Engineer: What surface does this minibinder cover on Mini-ribonuclease 3 from Urinicoccus?

The target is: MEENLNPGLNMAKDGAIALGEIPILTLAYLGDAVYEIMVRSYILDHRTKVAQLHRKSAGMVKAQAQAQGVKKIEDLLTDQEKDYLRRGRNAHPKTRAKNASMNDYRLATGFESLWGYLYLTGQENRLRELFQRMWEENEG

The starting binder is: SIEELVKEFEKVHNEGIKKFKNGEIKDDEELMDFYEKMKKIFNKIKEESPDDDEKFQRIILKIAIQWVEVALLFILYYLENS

This is the structural model for those sequences.
């Protein structure tokens, strides 16, 4: 179950990664891929209803859904997690799109940067916790 | 077709790996352009894959795992060439 997250972590730990030298958009690139793995693993979990999840999964990876999900967990984030979210959100060029969909793209980039940070620092339990809070209402 | 999009993704992925190894990715903007290109193809694969078809969900999962591996190579690039 956790195998799909381990290869990248081993590589990062061997390198003794200096987090400050990694461009924030490169962290977003990593986080985007890690988040996809989590979404697809969640869909393939036999405890999840296929029909109900069908509509959710199509929307879970879109920038609008990621932006909405961030709002659900924003108050749960530590100051350092908020910093990576903010830095990723602020990394987009200043050409400034004037519609709401570009604001969602900026927040989604922040979310992806946070996700990449958590993955690269080995915080897999935190990733699972935040993922659950974003998309599963109450586990039971 | 999904098979053609998967082949296109893998082709772009392999070309990016070759550019990375040849030192042809020169700055952050080129890296992000490569990322956006792969993301665009991946999004097309997801749009054409039925969510209720386990086969396609496993294909998407496999591609995402490959993507993580590439992302980590790019991180190593920055650490070695910074």
């Amino acid at each position: 179950m956790e195998e799909n997250l381990n290869p990248g972590l081993n590589m990062a730990k061997d390198g003794a990664i200096a987090l400050g030298e990694i461009p924030i958009l490169t962290l977003a690139y990593l986080g985007d891929a890690v988040y996809e793995i989590m979404v697809r693993s969640y869909i393939l979990d036999h405890r999840t209803k296929v029909a109900q999840l069908h509509r959710k999964s199509a929307g879970m990876v879109k920038a609008q859904a990621q932006a909405q999900g961030v709002k659900k967990i924003e108050d749960l984030l530590t100051d350092q997690e908020k910093d990576y979210l903010r830095r990723g959100r602020n990394a987009h060029p200043k050409t400034r799109a004037k519609n709401a969909s570009m604001n969602d793209y900026r927040l989604a980039t922040g979310f992806e940067s946070l996700w990449g940070y958590l993955y690269l620092t080995g915080q897999e339990n935190r990733l699972r916790e935040l993922f659950q809070r974003m998309w599963e209402e109450n586990e039971g | 077709s999904i098979e053609e999009l998967v082949k296109e993704f893998e082709k772009v992925h392999n070309e990016g790996i070759k550019k990375f190894k040849n030192g042809e990715i020169k700055d952050d903007e080129e890296l992000m352009d490569f990322y956006e290109k792969m993301k665009k193809i991946f999004n097309k694969i997801k749009e054409e894959s039925p969510d209720d078809d386990e086969k396609f969900q496993r294909i998407i999962l496999k591609i995402a795992i490959q993507w993580v591996e590439v992302a980590l190579l790019f991180i190593l690039y920055y650490l070695e060439n910074s």

Analyst: It covers a mostly helical face, with hydrophobic patches beside charged side chains. The structures and outcomes are all computed, so they are plausible estimates rather than measurements.

Engineer: How does the step L31A/L61G/A71P fare?

Analyst: Binder Leu61 rests on target Ile37 and Arg40, and Ala71 on target Leu30, while Leu31 has no stable partner. The variant scores far below the start. It cannot be placed reliably, perhaps because glycine and proline destabilize the binder's third helix.

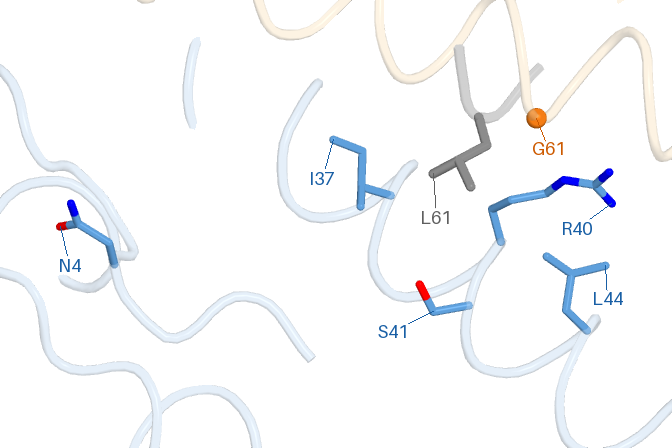
L61G near target Ile37 and Arg40, with the old side chain gray, the new one orange and target residues blue. The close-ups each come from a single predicted structure, whose polar contacts are dashed; the discussion ignores those that don't recur across predictions.

Engineer: What about Y78W?

Analyst: Binder Tyr78 lies against target Pro23 and Thr26. The swap scores about level with the start. Tryptophan meets target Ile22 and Pro23 and hydrogen-bonds to the Glu21 backbone, apparently an even trade.

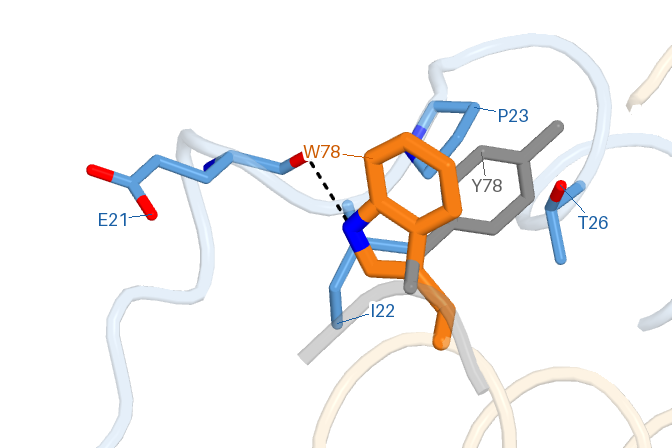
Y78W beside target Glu21, Ile22, Pro23 and Thr26.

Engineer: And L76I?

Analyst: Binder Leu76 touches target Met11. The score hardly moves. Isoleucine only grazes target Leu9, suggesting that the Met11 contact matters little.

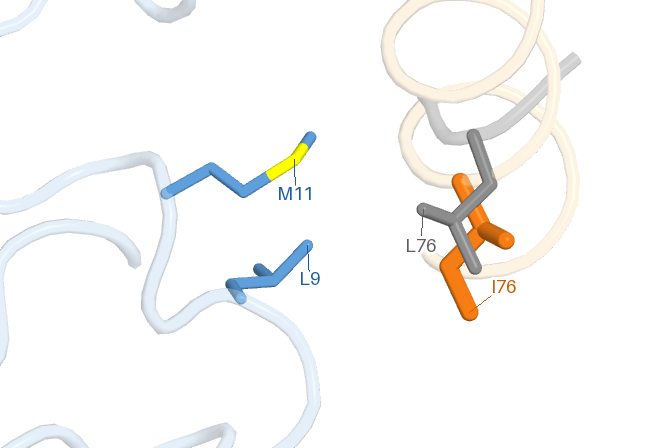
L76I with target Leu9 and Met11.

Engineer: What does I65F/V68A/V70I do?

Analyst: Binder Ile65 meets target Ile37, Val68 nestles among target Ala33, Val34, Ile37 and Tyr119, and Val70 has no regular contact. It is roughly a tie, so the start remains the current lead. Phenylalanine keeps target Ile37 and adds Glu2, possibly offsetting alanine's thinner packing.

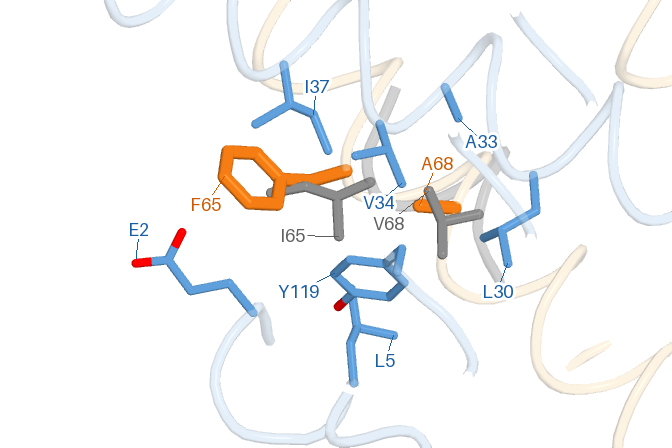
V68A and I65F among target Glu2, Ala33, Val34 and Ile37.

Engineer: How about F42L/D51L/I65Y?

Analyst: Binder Phe42 leans on target Glu36, Asp51 hydrogen-bonds from a loop to the backbone of target Ala58, and Ile65 meets target Ile37. This scores above the start and becomes the current lead. Binder Leu42 and Tyr65 keep the same partners, while Leu51 settles against target Val50 and His54. That nonpolar packing may help, but no swap is isolated.

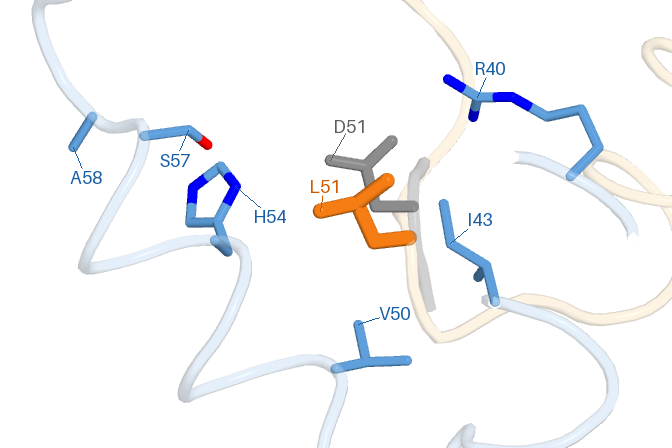
D51L near target Val50, His54 and Ala58.

Engineer: What happens with E36A/V68A/E69D on that design?

Analyst: Binder Val68 touches target Ala33, Val34 and Ile37, and neither binder glutamate has a lasting contact. The score is essentially unchanged. Alanine just brushes target Ala33 and Ile37, again suggesting that valine's bulk is dispensable.

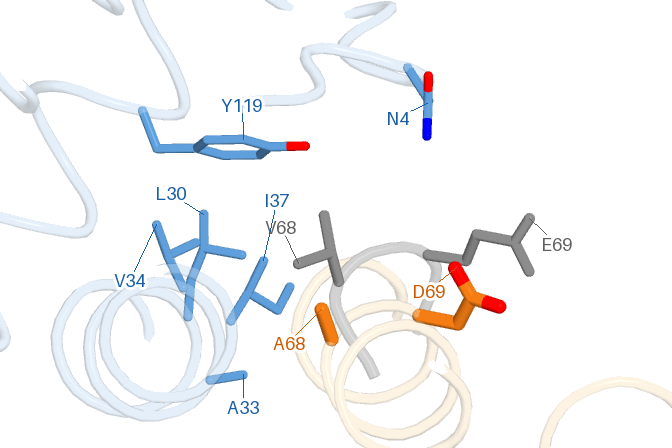
V68A and E69D with target Ala33, Val34 and Ile37.

Engineer: And E54Q/L61V/F74Y?

Analyst: Binder Glu54 forms a salt bridge with target Arg47, Leu61 spans target Ile37 and Arg40, and Phe74 meets target Tyr29. The variant is inferior to the current lead by the score. Glutamine loses the bridge, valine loses target Ile37, and tyrosine only skims target Thr26. Any of these could contribute.

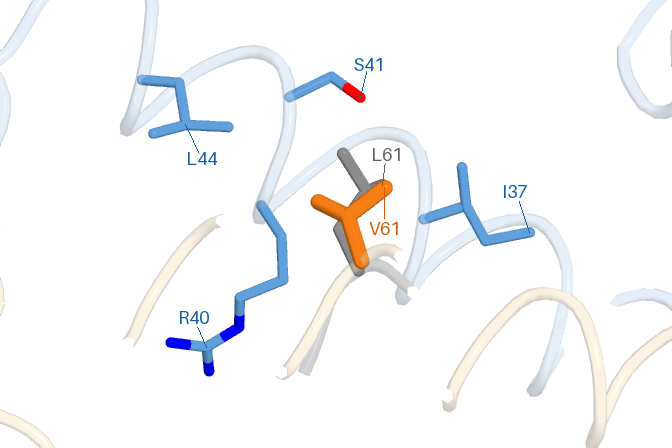
L61V beside target Ile37 and Arg40.

Engineer: What comes of K46Y?

Analyst: Binder Lys46, on the second helix, pairs with target Glu36, although the target's positive Arg40 and Lys62 are close. The swap scores far below the current lead. Tyrosine lies against target Arg40 but cannot form the salt bridge, which probably outweighs any relief from repulsion.

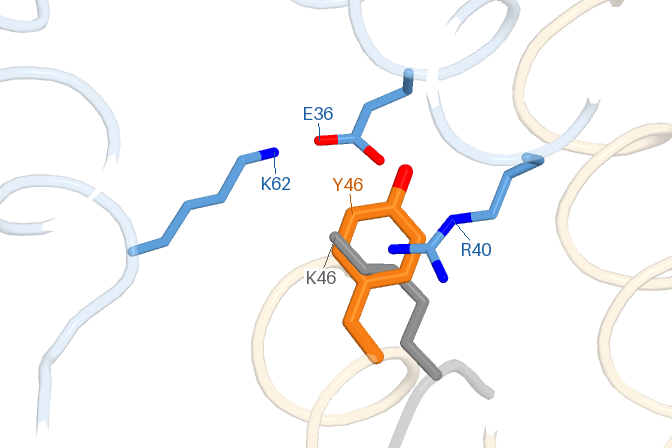
K46Y among target Glu36, Arg40 and Lys62.

Engineer: How does I60V compare?

Analyst: Binder Ile60 presses against target Arg40. By the score, valine is inferior. It keeps that partner, so the contacts offer no clear explanation, though a smaller side chain may fit less snugly.

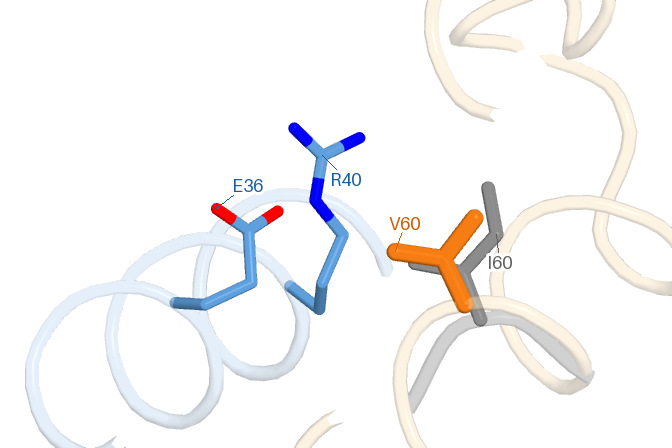
I60V with target Glu36 and Arg40.

Engineer: What about E54D/L61I/I75L?

Analyst: Binder Glu54 pairs with target Arg47, Leu61 covers target Ile37 and Arg40, and Ile75 meets target Ile22 and Leu120. This step scores below the current lead. Aspartate keeps the bridge and Leu75 keeps both partners, but Ile61 loses target Ile37. That is one possible cause, though binder Leu42 and Tyr78 also lose packing.

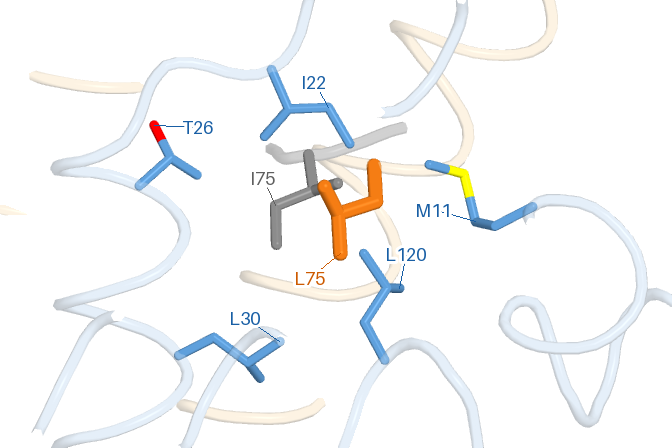
I75L near target Ile22 and Leu120.

Engineer: And F34R/L42E/L51V?

Analyst: Binder Phe34 has no stable partner, Leu42 touches target Glu36, and Leu51 touches target Val50 and His54. Superior by the score, this becomes the current lead. None of the new residues holds a target contact, while binder Ile60 gains target Glu36 and Lys46 is no longer near target Lys62. The contacts don't clearly explain the gain.

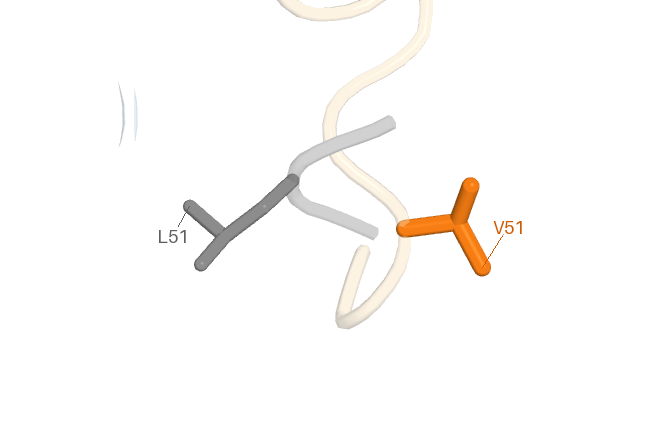
L51V with the old binder laid onto the new pose, and no target residue close enough to draw.

Engineer: How does R58K/L61I/L79M fare?

Analyst: Binder Arg58 rests on target Leu44, Leu61 on target Ile37 and Arg40, and Leu79 on target Ala18 and Ile22. The combination scores below the current lead. Lysine scarcely reaches target Leu44, methionine shifts to target Ile17, and isoleucine again loses target Ile37. Branching near the backbone may suit position 61 poorly, though it is never tested alone.

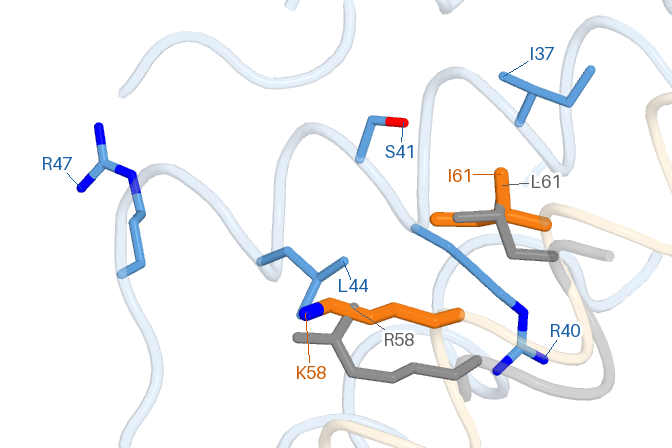
L61I and R58K with target Ile37, Arg40 and Leu44.

Engineer: What does Q57E do?

Analyst: Binder Gln57 hydrogen-bonds to target Arg40 and Ser57 and touches target Ile43 and Leu44. The swap scores above the current lead and is carried forward. Glutamate forms a salt bridge with target Arg40, keeps the Ser57 bond, and hydrogen-bonds to the side chain and backbone of target His54. A negative charge of similar shape likely suits this cluster of donors.

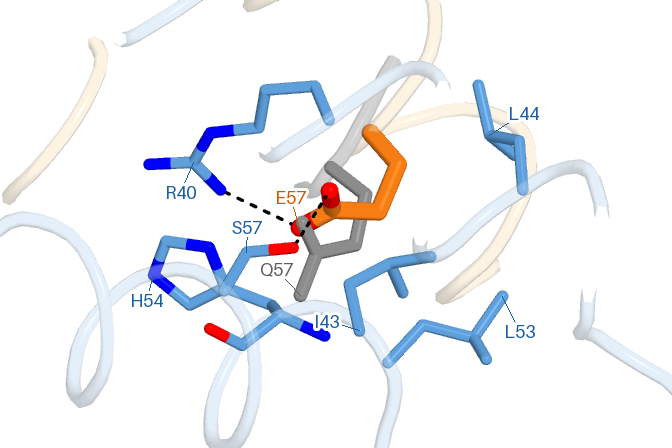
Q57E among target Arg40, His54 and Ser57.

Engineer: And L73T?

Analyst: Binder Leu73 makes no consistent target contact. The result scores on a par with the current lead. Threonine makes none either, which probably explains the tie.

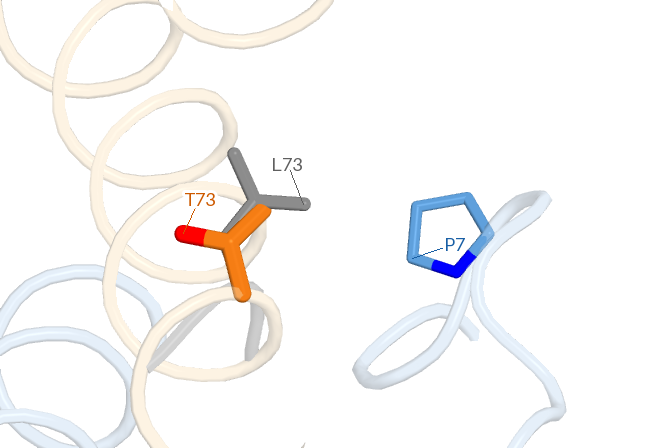
L73T near target Pro7.

Engineer: What happens with K21Y/M32W/L76M?

Analyst: Binder Lys21, on the first helix, has no regular partner, Met32 meets target Tyr29, and Leu76 meets target Met11. The score stays about the same, and the current lead stands. Tyrosine reaches target Pro7, tryptophan keeps target Tyr29, and methionine moves to target Gly8. Binder Glu57 loses some contact with target His54, so gains and losses may cancel.

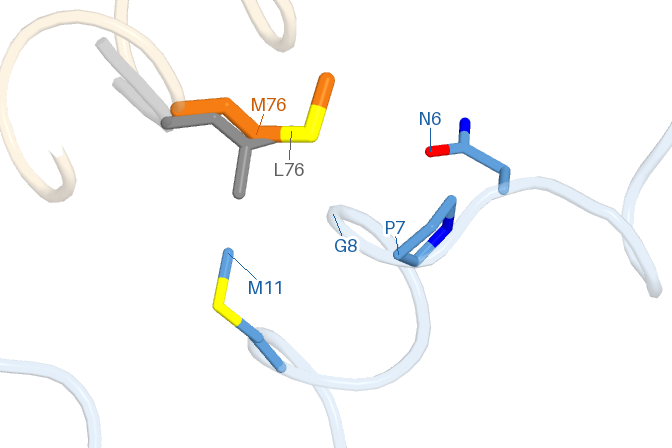
L76M beside target Gly8 and Met11.

Engineer: How about E57Q/Y65R/L72P?

Analyst: Binder Glu57 bonds with target Arg40, His54 and Ser57, Tyr65 touches target Ile37, and Leu72 touches target Leu30. This step is far inferior by the score. Glutamine gives up the salt bridge and the His54 bonds, arginine keeps target Ile37, and proline shifts to target Leu120. Undoing Q57E probably costs something, and proline may also distort the helix.

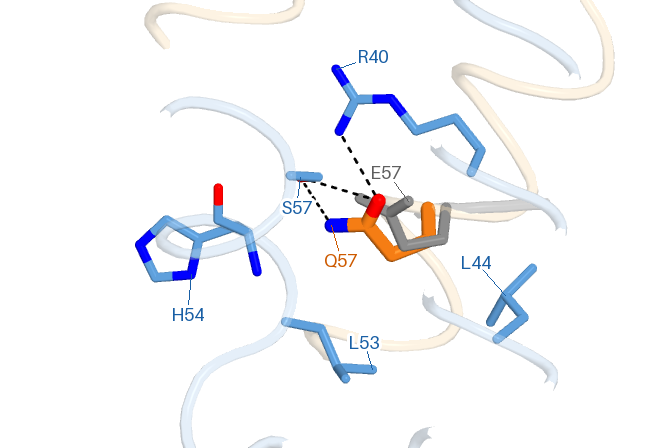
E57Q with target Arg40, His54 and Ser57.

Engineer: Which design is best overall?

Analyst: The one carrying F34R/F42E/D51V/Q57E/I65Y relative to the start. It scores far above the start, and its interface is predicted with confidence.

Its sequence is: SIEELVKEFEKVHNEGIKKFKNGEIKDDEELMDRYEKMKKIENKIKEESPVDDEKFERIILKIAYQWVEVALLFILYYLENS

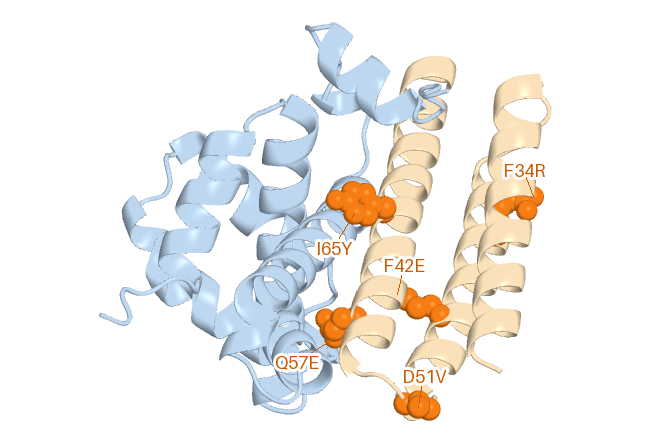
The whole final complex, with the target pale blue, the binder pale orange and side chains that differ from the start as orange spheres.

Engineer: What does this target want from a binder?

Analyst: The predictions favor complementary charges, with binder Lys46 against target Glu36 and binder Glu57 against target Arg40 and His54. They also prefer isoleucine to valine at binder position 60, beside target Arg40. Single swaps support all three.

Grouped swaps suggest keeping binder Leu61, which reaches both Ile37 and Arg40 on the target. Further along the third helix, the binder's nonpolar Ala71, Leu72, Ile75 and Leu79 cover the patch around target Leu30 and Ile22, while binder positions 68, 73, 76 and 78 tolerate the replacements tried. The predictions disfavor trading Lys46 for tyrosine and, less certainly, placing valine or isoleucine at position 61, or glycine or proline within that helix.